A protein surface that mixes acidic and basic side chains with hydroxyl groups and aromatic rings poses a chemical problem: a binder must cover the nonpolar parts while compensating polar groups for the water they lose. The site considered here, on a SPOUT methyltransferase from Peptostreptococcaceae, was such a surface, and the binder was a nanobody.

Target sequence: MNITIYQKRINNELFKPLKTEYINRIKKYCNINIQNEIFSIQNKQYFIRISKKANTISSTDFADKISSILTSGYSNIVFLTGDIISSHDDFEISVTKLKTSYEMEIIMLLEQIYRAFKINNNEVYHK

Starting nanobody: DVQLQASGGGSVQAGGSLRLSCVASQNISRFDEMGWYRQVPGSQRERVALIFKSIINYAGSVEGRFTISRDNAKNSIYLQMNNLKPEDSAVYYCRALRGQSYWGQGTQVTVSS

Modelled complex:
């Protein structure tokens, strides 16, 4: 299974080590990559838009959503962040109602993806 | 085996209202997700509205005009469509998701100007 996150380009290098840490944690469960532009057409992609206008989701419901996508035959979950334009999305959520920097929103998304895998594998999340 | 029966379509003048119903052959609490899609000839089906847990999503073109709801006692979901526009004309399909997608047969909505 693959996770792709489309994000706009970030120039703030302070977030890079933290992004790398969470990417490495997630790699234990699936292939994950981050891209800045135009994704190719692939079979069985599920598109989730991250926006401030959407409802927030609990960590357990997010884990359930990821599990539901996997059991429905999708091989790739695509997160669309920022103002990236797509003619297609399947689901839309907000990570938090609080105002945050874009970079922090990406970190929070990564942490929640990792937490969802921990929940779905009945593992204790450690700080 | 899951069967979905969509109804409530019809013809209406622009600005009017219709209410679509979708009845499932099984308890709808068993589905992870339920929703409404629509299709015009020559196009792909597009999401109109869906429910997943407490999350409700609408397509931008219908937000504020359409309302999806669920009635577990009647094994049904509904789509209340208000302030209808000619561009809302399509075949409307209900969908349920549990391990795979289940689709209803569709119901035609036609909005005349």
């Amino acid at each position: 299974m693959n996770i792709t996150i489309y994000q706009k380009r970030i120039n703030n290098e302070l977030f890079k080590p933290l992004k790398t840490e969470y990417i490495n944690r997630i790699k234990k469960y699936c292939n994950i990559n981050i891209q800045n532009e135009i994704f190719s057409i692939q079979n069985k992609q599920y598109f989730i838009r991250i926006s401030k206008k959407a409802n927030t989701i609990s960590s357990t419901d997010f884990a359930d959503k990821i599990s539901s996508i996997l059991t429905s035959g999708y091989s790739n979950i695509v997160f669309l962040t920022g103002d990236i334009i797509s003619s297609h999305d399947d689901f839309e959520i907000s990570v938090t109602k609080l105002k945050t920097s874009y970079e922090m929103e990406i970190i929070m998304l990564l942490e929640q993806i990792y937490r969802a895998f921990k929940i779905n594998n009945n593992e204790v999340y450690h700080k | 085996d899951v069967q979905l029966q969509a109804s409530g379509g019809g013809s209406v003048q622009a600005g009017g209202s219709l209410r679509l119903s979708c009845v499932a052959s099984q308890n709808i609490s068993r589905f992870d997700e339920m929703g409404w899609y629509r299709q015009v000839p020559g196009s792909q089906r597009e999401r109109v509205a869906l429910i997943f847990k407490s999350i409700i999503n609408y397509a931008g073109s219908v937000e504020g005009r359409f309302t999806i709801s669920r009635d577990n006692a009647k094994n049904s979901i509904y789509l209340q469509m208000n302030n209808l526009k000619p561009e809302d004309s399509a075949v409307y399909y209900c969908r349920a998701l549990r391990g795979q997608s289940y689709w209803g047969q569709g119901t035609q909505v036609t909005v005349s100007s």

All structures and changes in binding were computational predictions, not laboratory measurements. Each design was made from, and compared with, the best one so far, termed the template. Residues are numbered sequentially along each chain.

## Design 1: Phe52→Asp

Phe52→Asp in CDR2 was predicted to diminish binding sharply. The phenyl ring had rested against target Asp64, Lys65 and Phe91, whereas aspartate offered only a salt bridge to Lys65. The new ion pair apparently could not repay the lost packing.

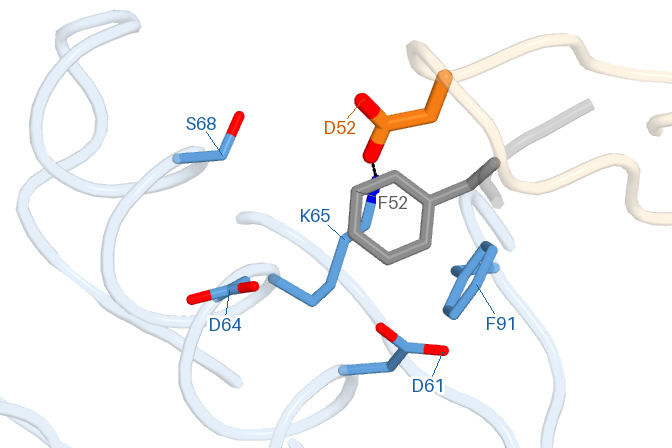
Phe52→Asp, with the old side chain in gray, the new in orange, and target Asp61, Asp64, Lys65, Ser68 and Phe91 in blue. These views use one predicted model apiece and draw its polar contacts as dashes; a bond that most other predictions lack is treated as absent in the text.

## Design 2: Asn57→His

The CDR2 replacement Asn57→His ranked far lower than the template. Histidine still touched target Phe91 and Glu92 but lacked asparagine's hydrogen bond to the Glu92 backbone. That bond may have held the loop in register, although polar contacts to target Ser68 and Asp89 also disappeared.

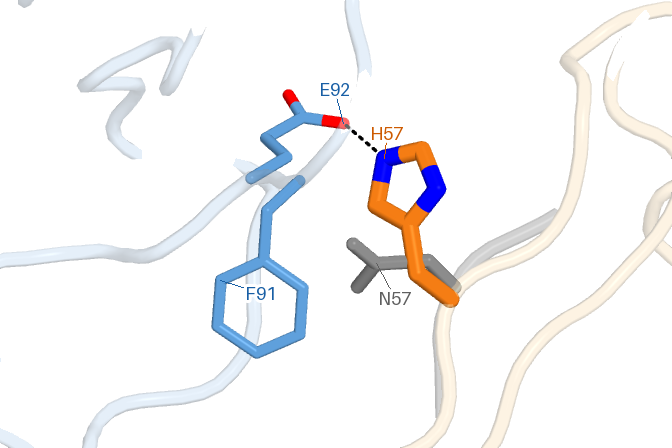
Asn57→His beside target Phe91 and Glu92.

## Design 3: Arg30→Ser

Arg30→Ser in CDR1 was predicted to be neutral and was not kept. Neither residue engaged the target consistently, which probably made the charge dispensable.

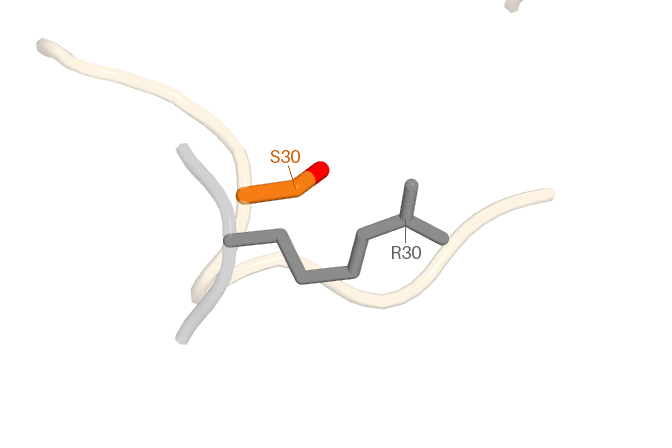
Arg30→Ser, with no target residue near enough to draw.

## Design 4: Leu50→Phe

Leu50→Phe in CDR2 underperformed in silico. Leucine had lain against target Phe91, and phenylalanine preserved that contact while also reaching Asp90. The contacts did not explain the decline, though the rigid ring may have fitted less comfortably.

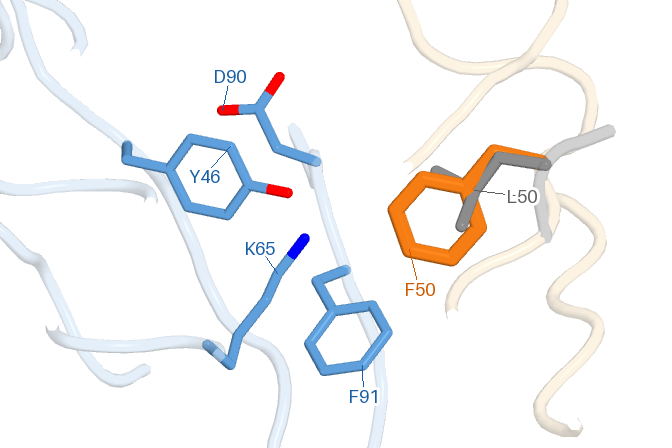
Leu50→Phe among target Tyr46, Lys65, Asp90 and Phe91.

## Design 5: Asp32→His

Asp32→His in CDR1 ranked about level with the template, which was retained. Aspartate had touched and hydrogen-bonded to target Ser68, while histidine found no steady partner. The salt bridge from binder Arg47 to target Asp89 also lapsed, suggesting that neither interaction was essential.

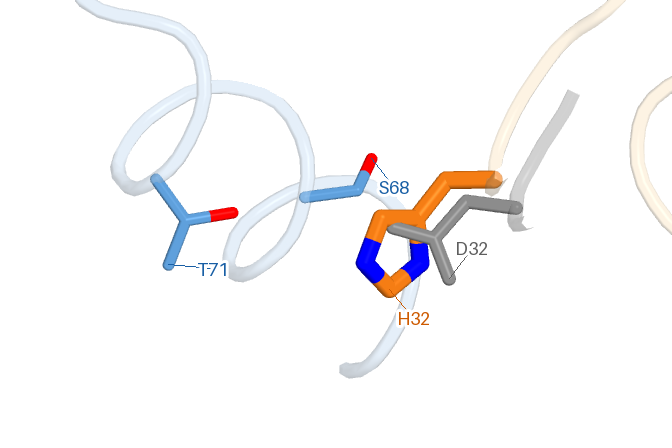
Asp32→His near target Ser68 and Thr71.

## Design 6: Ser54→Asn

Predicted binding was essentially unchanged by Ser54→Asn in CDR2, which was not adopted. Serine had grazed target Asp61 and asparagine grazed target Asn55, consistent with a peripheral position.

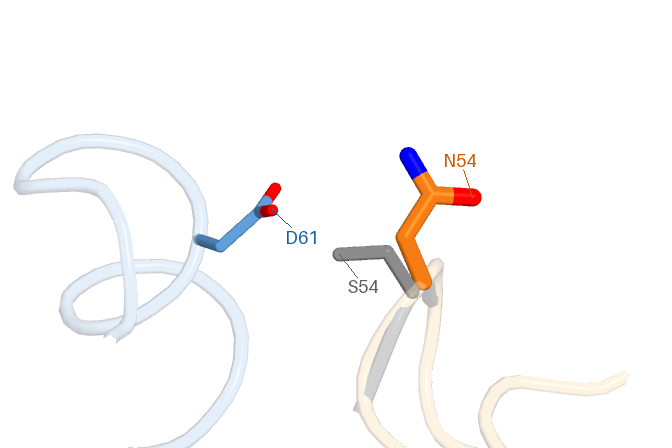
Ser54→Asn near target Asp61.

## Design 7: Arg98→Gly

Arg98→Gly in CDR3 outperformed the starting nanobody in silico and became the template. Arginine had made no lasting contact, and glycine only brushed target Ser72. Elsewhere, binder Tyr37 and Gln44 gained hydrogen bonds to target Asp90 and His88, respectively, while binder Leu97 loosened from Ser72. Removing bulk or freeing the loop backbone may have let the framework settle against the target.

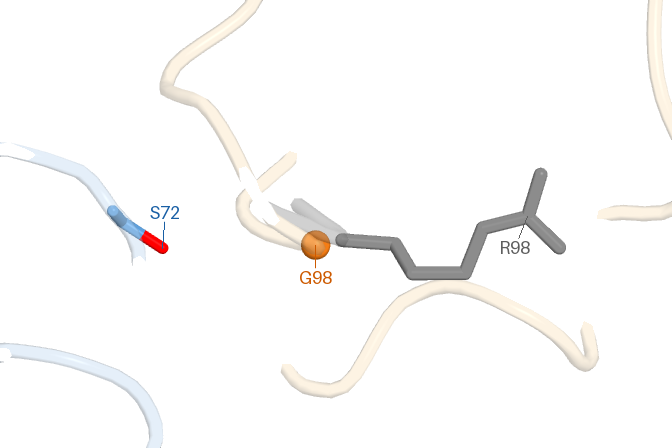
Arg98→Gly near target Ser72.

## Design 8: Leu97→Arg

With Leu97→Arg in CDR3, the nanobody was predicted to bind worse. Leucine had lightly touched target Tyr46, Ser68, Ser72 and Tyr74; arginine leaned on Ser68 and hydrogen-bonded to Ser72. Hydrogen bonds from binder Glu33 to target Tyr46 and from binder Tyr37 to target Asp90 were lost, perhaps outweighing the gains.

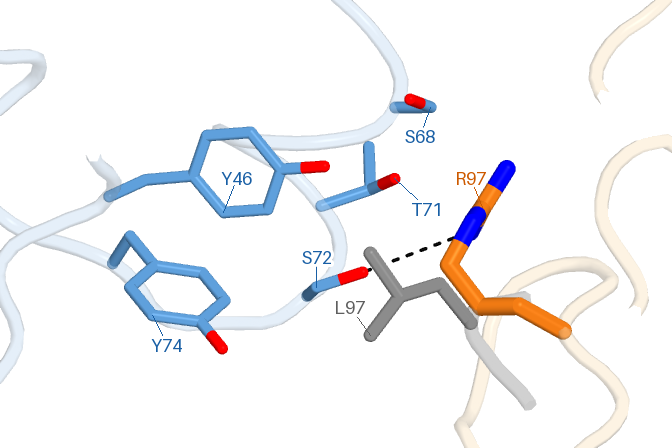
Leu97→Arg among target Tyr46, Ser68, Thr71, Ser72 and Tyr74.

## Design 9: Ser101→Glu

Ser101→Glu in CDR3 was predicted to boost binding and joined Gly98 in the template. Serine had scarcely reached target Ser72 and Tyr74. Glutamate formed a salt bridge with target Lys44 and lay against Tyr74, hydrogen-bonding to it, while binder Leu97 regained its contact with Ser72. The longer, negatively charged side chain plausibly reached donors that serine could not.

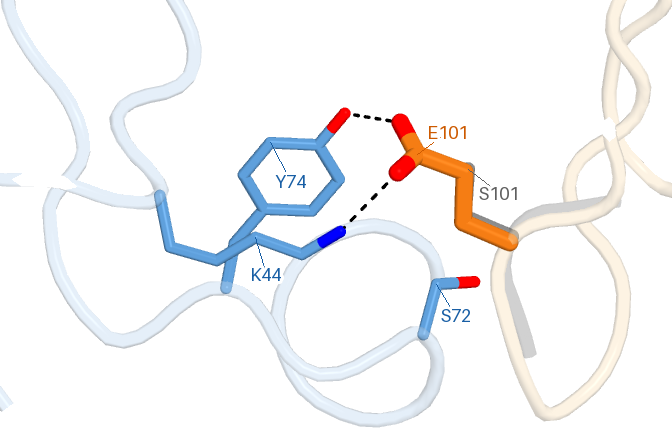
Ser101→Glu with target Lys44, Ser72 and Tyr74.

## Design 10: Arg95→Lys

Arg95→Lys in CDR3 was predicted to be neutral and was not carried forward. Lysine kept the hydrogen bond to target Tyr74 but lost the salt bridge to Asp90, suggesting that this bridge contributed little.

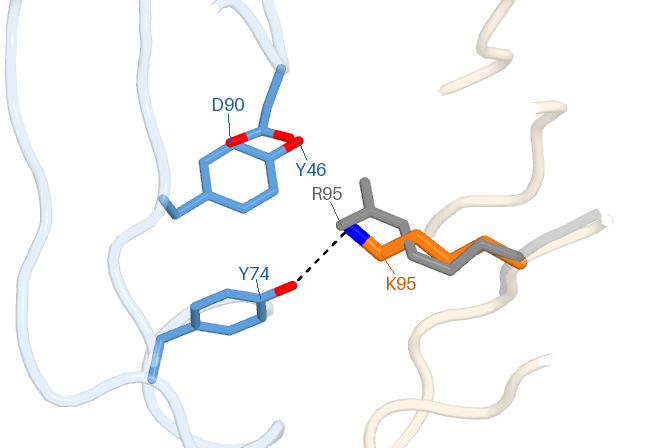
Arg95→Lys with target Tyr46, Tyr74 and Asp90.

## Design 11: Glu33→Asp

Glu33→Asp in CDR1 performed comparably in silico, leaving the template unchanged. The shorter acid gave up its hydrogen bond and packing with target Tyr46 but still paired with target Lys65. The salt bridge therefore seemed the more important interaction.

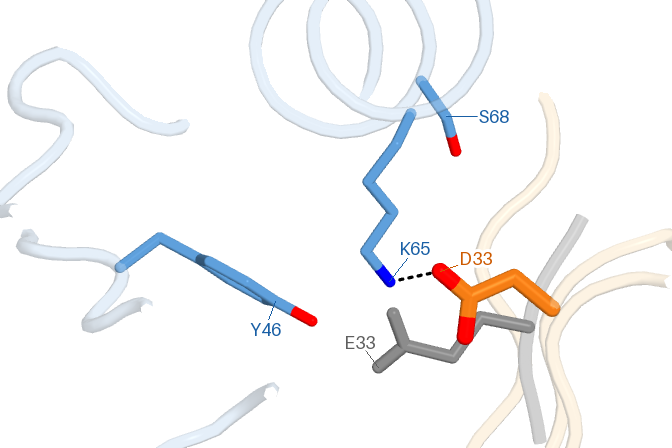
Glu33→Asp beside target Tyr46, Lys65 and Ser68.

## Design 12: Glu33→Trp

Glu33→Trp was predicted to be strongly deleterious. The indole contacted target Tyr46 and Lys65 but reproduced neither the hydrogen bond nor the salt bridge, and framework contacts around target Asp90 rearranged. Given that aspartate was tolerated, the likely causes were lost charge, added bulk or both.

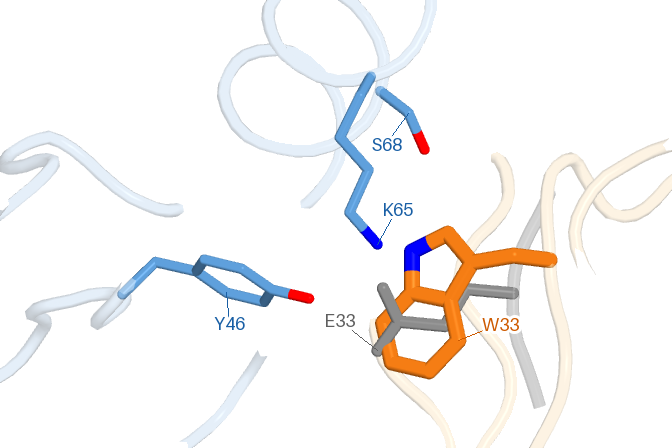
Glu33→Trp beside target Tyr46, Lys65 and Ser68.

## Design 13: Leu97→Asn

Leu97→Asn ranked lower than the template. Leucine had by now nestled against target Tyr46, Ser72 and Tyr74, whereas asparagine only hydrogen-bonded to Ser72, and the nanobody shifted on the target. As with arginine, a polar contact appeared to be a poor substitute for nonpolar surface beside the tyrosines.

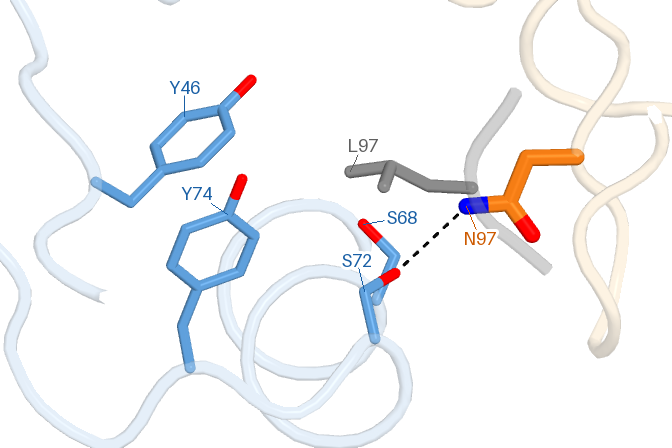
Leu97→Asn among target Tyr46, Ser68, Ser72 and Tyr74.

## Design 14: Phe52→Val

The Phe52→Val design was predicted to bind worse. Valine maintained contact with target Lys65 and Phe91 but fell short of Asp61 and Asp64, both covered by the template's ring. Hydrophobicity without sufficient reach seemed inadequate.

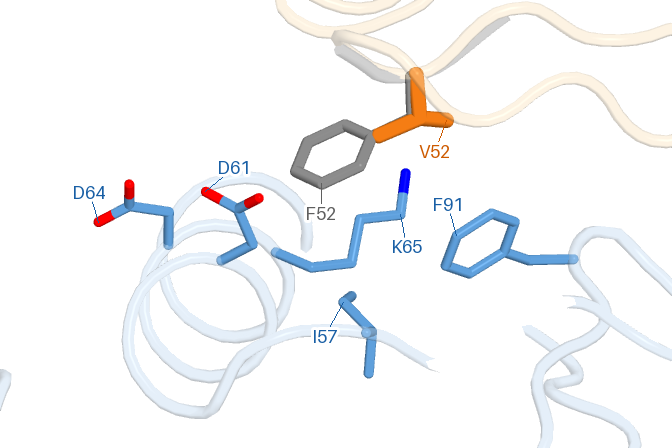
Phe52→Val with target Ile57, Asp61, Asp64, Lys65 and Phe91.

## Design 15: Ile55→Arg

Ile55→Arg in CDR2 underperformed in silico. Arginine retained contact with target Ile57 but lost Phe91, instead bonding to the backbone of target Thr56 and pairing with Asp61. Binder Lys53 lost its own bridge to Asp61, so the replacement may have sacrificed hydrophobic contact merely to exchange ion pairs.

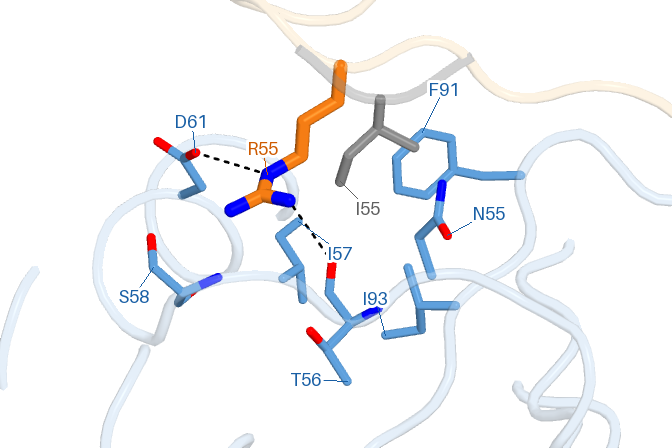
Ile55→Arg with target residues including Thr56, Ile57, Asp61 and Phe91.

## Design 16: Phe52→Trp

Phe52→Trp ranked about the same as the template and was not adopted. Like phenylalanine, tryptophan spanned target Asp61, Asp64, Lys65 and Phe91. Alongside the aspartate and valine results, this suggested a preference for a broad aromatic face.

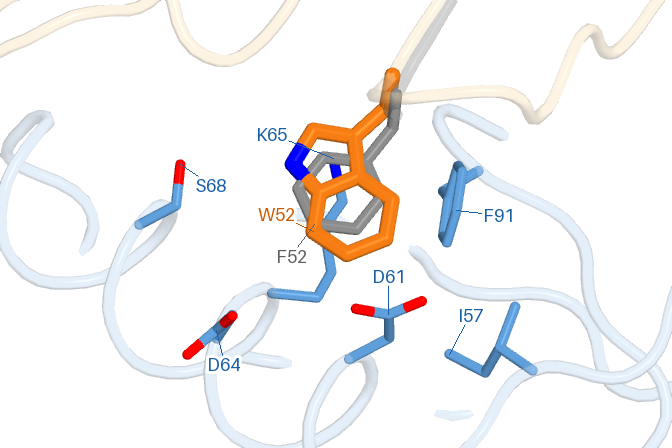
Phe52→Trp with target residues including Asp61, Asp64, Lys65 and Phe91.

## The final design and the target's preferences

The best design overall carried Arg98→Gly + Ser101→Glu. It ranked far higher than the starting nanobody, and its interface was modelled with confidence.

Final nanobody: DVQLQASGGGSVQAGGSLRLSCVASQNISRFDEMGWYRQVPGSQRERVALIFKSIINYAGSVEGRFTISRDNAKNSIYLQMNNLKPEDSAVYYCRALGGQEYWGQGTQVTVSS

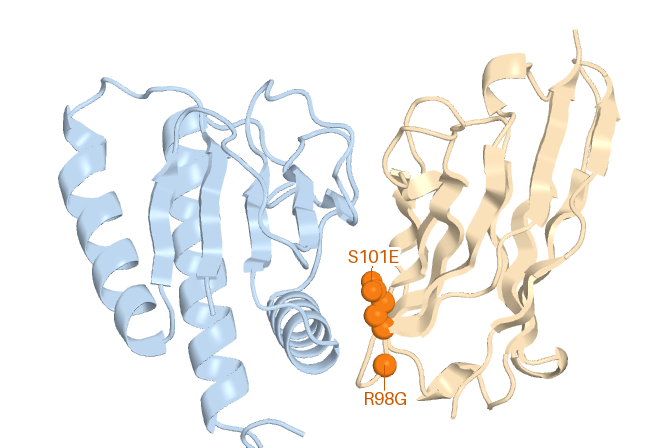
The final complex, with the target in pale blue, the nanobody in pale orange, and Arg98→Gly + Ser101→Glu marked by orange spheres.

The predictions favored a nonpolar CDR2 cluster around target Phe91, with an aromatic ring at binder position 52, leucine at 50 and isoleucine at 55. Beside it, binder Asn57 bonded to the target backbone, and binder Lys53, which was never varied, paired with target Asp61 and Asp64. An acid of either length suited position 33, opposite target Lys65. In CDR3, the preferred residues were leucine at 97 against the target's tyrosines, glycine at 98, and glutamate at 101 facing target Lys44 and Tyr74. Binder framework residues Tyr37, Gln44 and Arg47 added polar contacts along target residues 88 to 90, although their importance was not tested.

Binder positions 30, 32, 54 and 95 each tolerated the one replacement tried. The predictions disfavored small side chains at 52, phenylalanine at 50, histidine at 57 and tryptophan at 33. They also disfavored polar or charged replacements at 52, 55 and 97, even when these brought a new hydrogen bond or salt bridge.